Changes to a minibinder against Mycobacterium tuberculosis EspL

The starting design was an 88-residue minibinder that lay against the helices of ESX-1 secretion-associated protein EspL. All structures and binding outcomes here were computed, not measured.

Target sequence: SMDELDPHVARALTLAARFQSALDGTLNQMNNGSFRATDEAETVEVTINGHQWLTGLRIEDGLLKKLGAEAVAQRVNEALHNAQAAASAYNDAAGEQLTAALSAMSRAMNEGMA

Starting binder: DPIRIPTTDDEKREVIREDIARYTAEEERALAEIDADPDASDDARNIAILARVVGRILAKSAESGSPEALAKLRLGLKVFIRALERAM

Computed backbone of the complex, before any changes:
């Protein structure tokens, strides 16, 4: 069946499959990513993955009693913002690699037209 | 303002679905612009073909509702939009 397809169509299908594999690879990197950050005073540590889902939270013993819930929540938010910035930078770089790969695939589709 | 962190699978899916809806609309506008432009580059036309083929497969997989399939669709949409914008 593939042998009877227009070469341009067959090339496009092959490139689509390659791009899907590239997406899977990048998604795996994001799933396995681990981004840790703290508040300025280093009393709260937050860990998120590449999807920016919370995977860990550590609060210094006694901090809640010392500062109260609202102040601790503010430190959690600060740590989370810092972790999100790191994850976003990593994800932006991964997205740029995928975008370049897709652009290269577009050029490869043109090779049969010359 | 406090950051709302999704804690259940349903909340995680909701956040991802909101992004998908926004990016889908953005991609549809970019694709329509290319379709309407008789001077669109070969690169833009080829990226549009790839975006439609892969996008359909990803959207079908995302019907399962799994967070992984939804995240894959979201990532694919973001990349397609960026590539389309560069080619236009």
């Amino acid at each position: 069946s593939m042998d009877e397809l227009d070469p341009h169509v067959a090339r496009a299908l092959t490139l689509a499959a390659r791009f899907q594999s590239a997406l899977d690879g990048t998604l795996n990197q994001m799933n396995n990513g681990s981004f840790r950050a703290t508040d300025e005073a280093e009393t709260v540590e937050v860990t998120i993955n590449g999807h920016q889902w919370l995977t860990g939270l550590r609060i210094e013993d006694g901090l809640l009693k010392k500062l109260g819930a609202e102040a601790v929540a503010q430190r959690v938010n600060e740590a989370l913002h810092n972790a999100q910035a790191a994850a976003s930078a990593y994800n932006d770089a991964a997205g740029e690699q995928l975008t370049a790969a897709l652009s290269a695939m577009s050029r490869a589709m043109n090779e049969g037209m010359a | 303002d406090p950051i709302r962190i999704p804690t259940t699978d349903d909340e995680k899916r909701e956040v991802i679905r909101e992004d998908i809806a926004r990016y889908t609309a953005e991609e549809e506008r970019a694709l329509a612009e290319i379709d309407a432009d008789p001077d669109a580059s070969d690169d833009a036309r080829n990226i549009a073909i790839l975006a439609r083929v892969v996008g359909r497969i990803l959207a079908k997989s995302a019907e399962s509702g799994s967070p992984e399939a939804l995240a894959k669709l979201r990532l694919g949409l973001k990349v397609f939009i960026r590539a389309l914008e560069r080619a236009m």

Binder helix 2 set Leu50, Val54 and Leu58 along a hydrophobic face including target Phe19, Leu23 and Leu102. Helix 3 added Leu75, Val79 and Phe80, flanked by salt bridges, while the N-terminal loop reached target Leu80. Each mutant was compared with the parent sequence, meaning the best design so far.

1. Lys12→Val, Ile47→Gln and Gly76→Trp replaced residues touching target Trp53, Ser106 and, faintly, Leu23, respectively. The predicted outcome was a large loss of affinity. No reliable pose emerged, so contacts could not explain it.

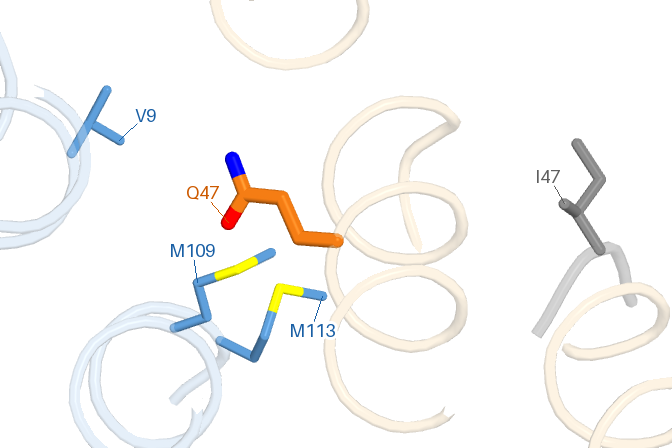
Ile47→Gln with target Val9, Met109 and Met113, the old binder overlaid on the new pose (old side chain gray, new orange, target blue). Throughout, dashed lines are the polar contacts of just the one model drawn; the text counts only contacts that most of the models share.

2. Leu50→Gln and Phe80→Tyr altered two residues resting on target Leu102. Mutant and parent sequence were predicted to bind about equally. Tyr80 kept the ring's contacts, and Gln50 hydrogen-bonded to target Ser106, perhaps offsetting lost hydrophobic packing.

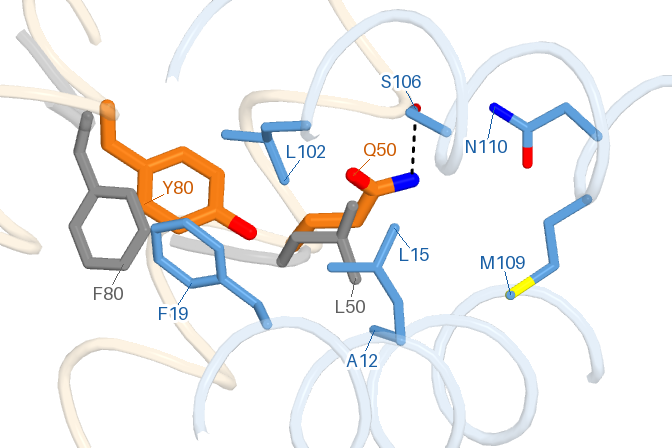
Leu50→Gln and Phe80→Tyr with target Ala12, Phe19, Leu102 and Ser106.

3. Pro2→Asn, Asp43→Thr, Val53→Ile and Val79→Asn came together. Asp43 had hydrogen-bonded to target Ser106, and Val79 had met target Phe19, Leu98 and Thr99. Predicted affinity fell steeply, and the binder could not be placed confidently. A polar amide at hydrophobic position 79 was one plausible cause.

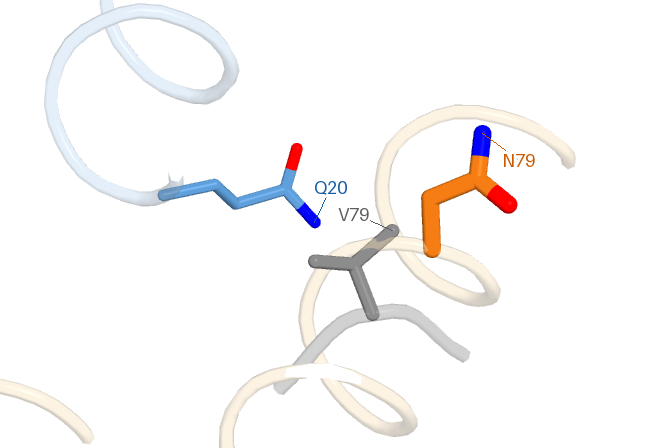
Val79→Asn with target Gln20, the old binder overlaid on the new pose.

4. Asn46→Thr and Met88→Arg changed a residue touching target Ser106, Met109 and Asn110, and one without steady contact. The mutant was modelled to grip more tightly and became the parent sequence. Thr46 still hydrogen-bonded to target Asn110 and now met target Arg11 and Ala12. Arg88 found no partner, making the compact threonine the likelier contributor.

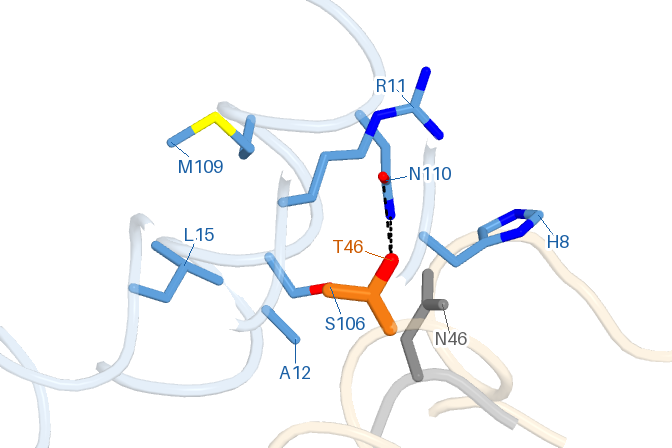
Asn46→Thr with target Arg11, Ala12 and Asn110.

5. Ile47→Leu, Ile49→Phe and Ile57→Gln all lay on helix 2. Ile47 had touched target Ser106, Ile49 target His8, Val9 and Ala12, and Ile57 had grazed target Gln20. Predicted binding was worse. Leu47 added target Leu102 and Gln57 hydrogen-bonded to target Gln20, but Phe49 lost target His8. The ring may have fitted poorly in this background.

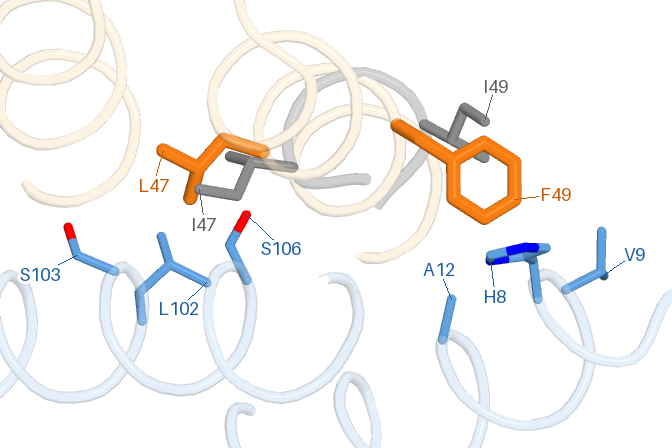
Ile49→Phe and Ile47→Leu with target Val9, Ala12, Leu102 and Ser106.

6. Ile5→Val and Asp42→Ser accompanied Ile47→Leu and Ile57→Gln. Ile5 had made only glancing contacts, while Asp42 had hydrogen-bonded to target His8 and Asn110. Computed engagement was comparable to the parent sequence's. Ser42 kept both bonds and Val5 settled on target Gln52, Trp53 and Leu54, suggesting that smaller side chains sufficed.

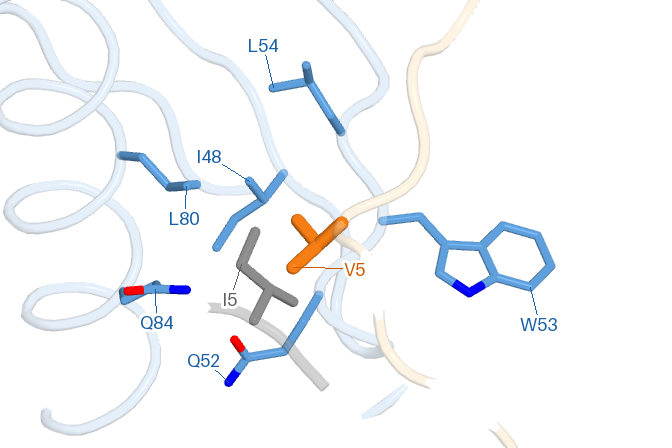
Ile5→Val with target Gln52, Trp53 and Leu54, the old binder overlaid on the new pose.

7. Ile57→Gln, Pro67→Ile, Ala71→Leu and Arg86→Gln replaced three residues with little or no contact and an arginine salt-bridged to target Glu96. The prediction was a slight gain of affinity, and all four were carried forward. Gln57 hydrogen-bonded to target Gln20, Ile67 and Leu71 reached target Trp53, and Leu71 also met target His51. Covering these rings may have outweighed the lost bridge.

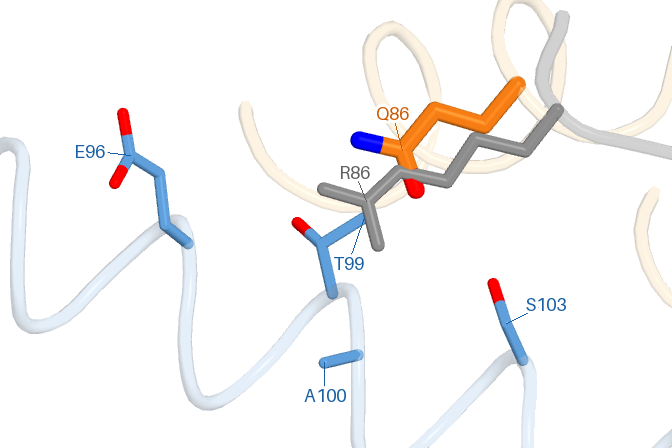
Arg86→Gln with target Glu96, Thr99 and Ser103.

8. Thr46→Tyr, Leu50→Val, Glu68→Ile and Lys72→Ile were combined. Thr46 had hydrogen-bonded to target Asn110, Leu50 had touched target Ala12, Leu15, Ala16 and Leu102, and Lys72 had paired with target Gln20 and Asp24. The mutant was predicted to bind far more weakly. Tyr46 and Ile72 packed without those polar bonds, and Val50 kept only target Ala16 and Leu102. Any of these losses could have contributed.

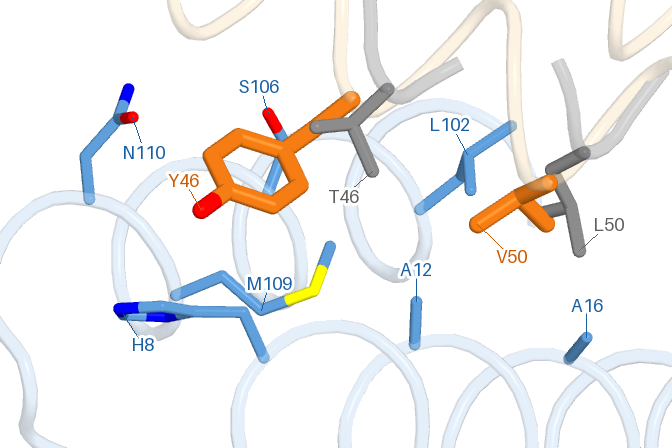
Thr46→Tyr and Leu50→Val with target Ala16, Leu102, Met109 and Asn110.

9. Ile5→Val, Ile47→Leu and Phe80→Met altered contacts with target Leu80, Ser106 and the Phe19/Leu102 pair, respectively. Expected affinity stayed about level. Leu47 gained target Leu102 and a backbone hydrogen bond to target Ser106, while Val5 loosened and Met80 left target Phe19, possibly an even trade.

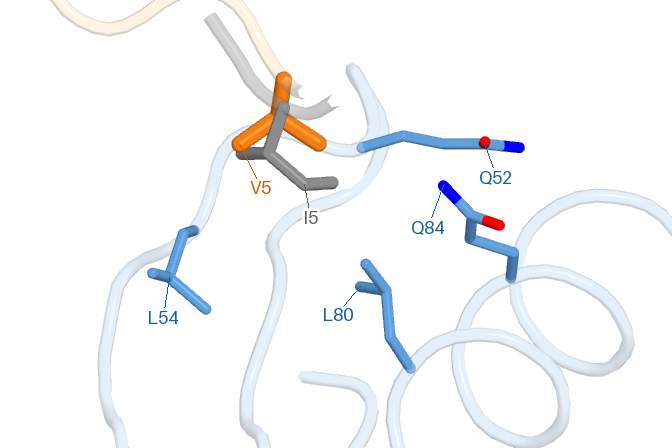
Ile5→Val with target Gln52, Leu54, Leu80 and Gln84.

10. Leu50→Ile and Arg82→Ser changed the leucine lying between target Leu15 and Leu102 and an arginine salt-bridged to target Asp92. The modelled grip was about as tight as before. Ile50 retained most of the packing and Ser82 still touched target Thr99, so the bridge appeared dispensable.

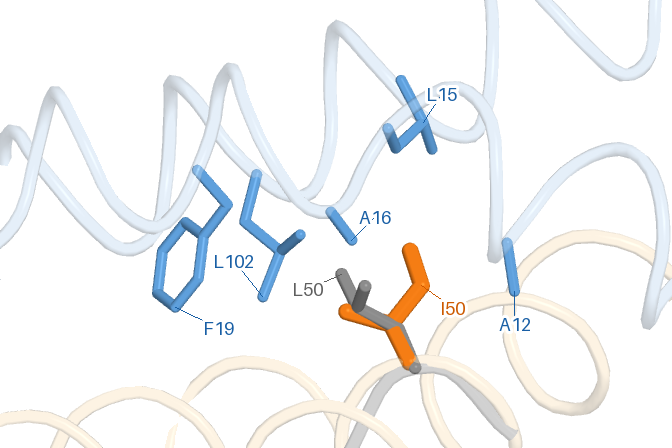
Leu50→Ile with target Ala12, Leu15 and Leu102.

11. Ile47→Leu, Ile49→Phe and Phe80→Met revisited side chains on target Ser106, His8/Val9/Ala12 and Phe19/Leu102, respectively. According to the prediction, this mutant bound better, and it became the parent sequence. Phe49 spanned target His8, Ala12 and Met109, while Leu47 and Met80 both met target Leu102. Bridging two target helices may have helped, although mutants 5 and 9 suggested that the benefit depended on the combination.

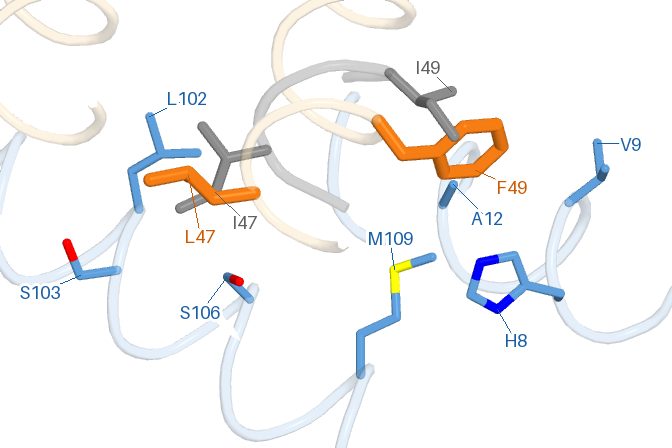
Ile49→Phe and Ile47→Leu with target His8, Ala12, Leu102 and Met109.

12. Leu50→Phe, Lys78→Arg and Gln86→Arg were made together. Leu50 had touched target Ala12, Leu15, Ala16 and Leu102, the others little or nothing. Computed engagement was similar. Phe50 left target Ala12 and reached target Met105, Ser106 and Met109, and Arg86 regained its bridge to target Glu96. Packing lost by Thr46 may have cancelled the gains.

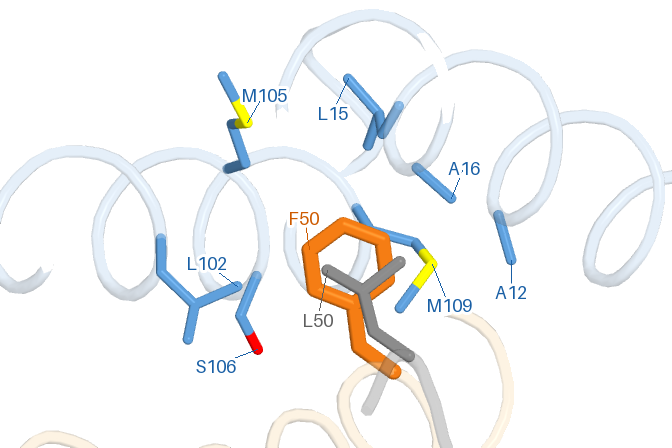
Leu50→Phe with target Leu15, Leu102, Met105 and Met109.

13. Val54→Leu and Arg56→Tyr changed a residue on target Ala16 and Phe19 and another without a steady partner. Essentially no change in affinity was predicted. Leu54 kept the same neighbors and Tyr56 found none, so the larger aliphatic group apparently added little.

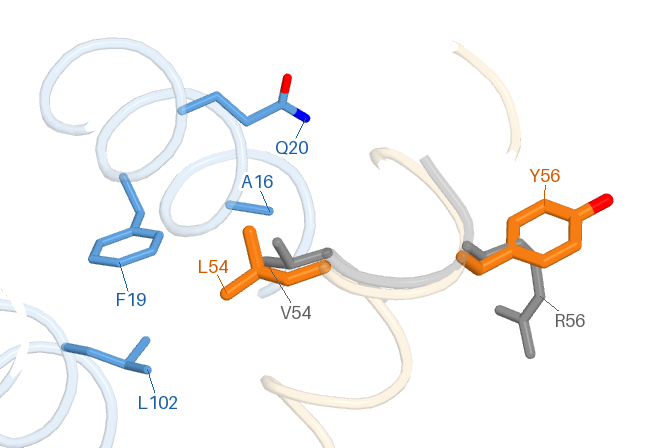
Val54→Leu and Arg56→Tyr with target Ala16 and Phe19.

14. Lys12→Arg and Leu47→His replaced residues on target Trp53 and target Leu102/Ser106, respectively. Mutant and parent sequence were expected to bind alike. Arg12 stayed on the tryptophan, and His47 hydrogen-bonded to target Ser103 and Ser106, probably compensating for the lost leucine contact.

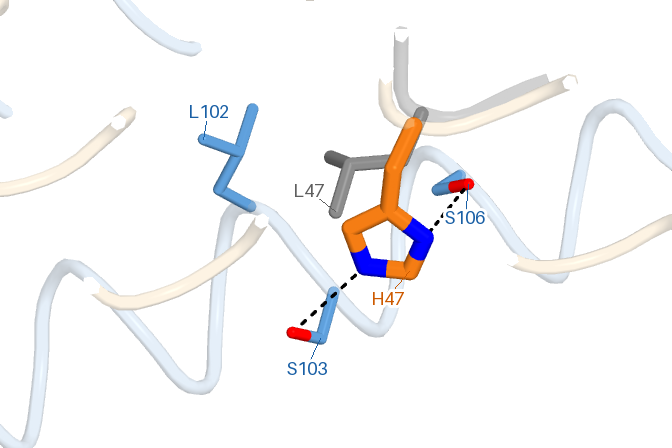
Leu47→His with target Leu102, Ser103 and Ser106.

15. Ile5→Val, Asp42→Ser, Val54→Leu and Ser61→Gln were combined. Ile5 had rested on target Leu80 and Val54 on target Ala16 and Phe19, while the others had scarcely engaged. Predicted affinity held roughly steady. Ser42 and Gln61 hydrogen-bonded to target Asn110 and Gln20, respectively, perhaps balancing packing lost by Phe49 and Met80.

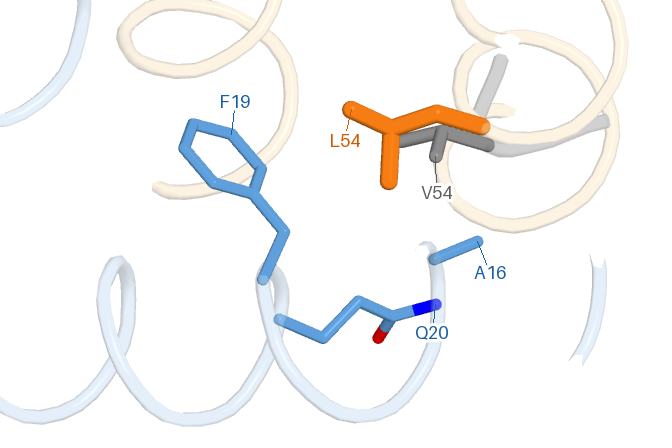
Val54→Leu with target Ala16, Phe19 and Gln20.

16. Thr46→Lys, Leu75→Ala and Ala83→Asn came together. Thr46 had touched target Ser106, Met109 and Asn110, Leu75 target Leu23, Thr26, Leu27 and Leu98, and Ala83 very little. The modelled grip was much looser. Lys46 and Asn83 formed hydrogen bonds, but Ala75 only brushed target Leu23. Vacating that hydrophobic patch was a likely cause, though not tested alone.

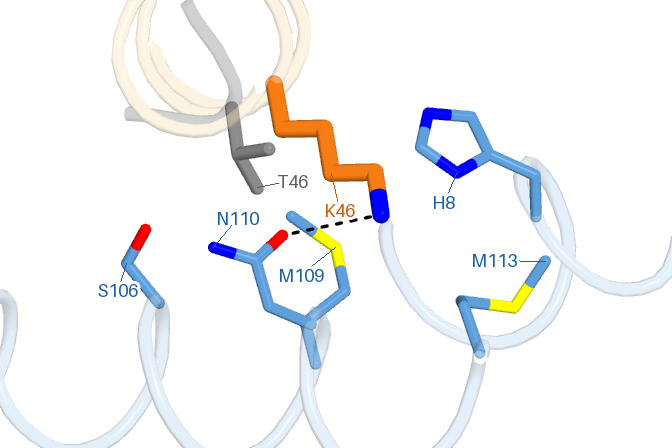
Thr46→Lys with target His8, Met109 and Asn110.

Mutant 11 was the best overall, with predicted binding far better than the starting design's. It carried Asn46→Thr, Ile47→Leu, Ile49→Phe, Ile57→Gln, Pro67→Ile, Ala71→Leu, Phe80→Met, Arg86→Gln and Met88→Arg.

Final binder: DPIRIPTTDDEKREVIREDIARYTAEEERALAEIDADPDASDDARTLAFLARVVGRQLAKSAESGSIEALLKLRLGLKVMIRALEQAR

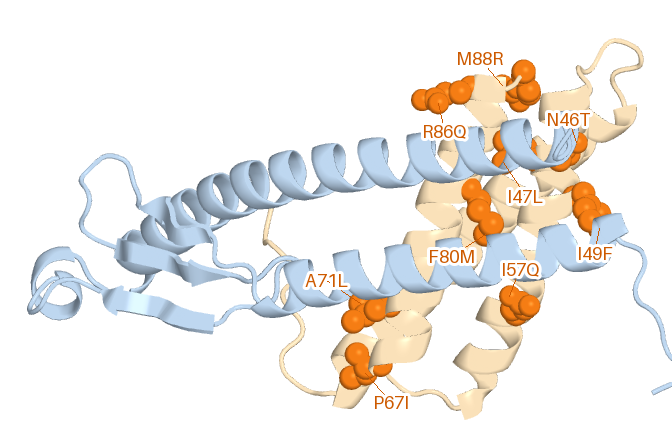
The final complex, with the target pale blue, the binder pale orange and side chains differing from the start as orange spheres.

The predictions favored a hydrophobic center, with aliphatic side chains at binder positions 50, 54, 58, 75 and 79 covering the face around target Phe19, Leu23, Leu98 and Leu102. Beside it they favored compact Thr46 and the combination of Leu47, Phe49 and Met80. At the edges, the preferred design put Ile67 and Leu71 on target Trp53, Gln57 on target Gln20, and Lys72 against target Asp24. Positions 47, 50 and 54 allowed some variety, and salt bridges from 82 and 86 seemed optional.

No change was tested singly, so the cautions are inferences. The large predicted losses argued chiefly against shrinking binder Leu75, making position 79 polar, removing the charge at 72, or placing large side chains at 46 or 76.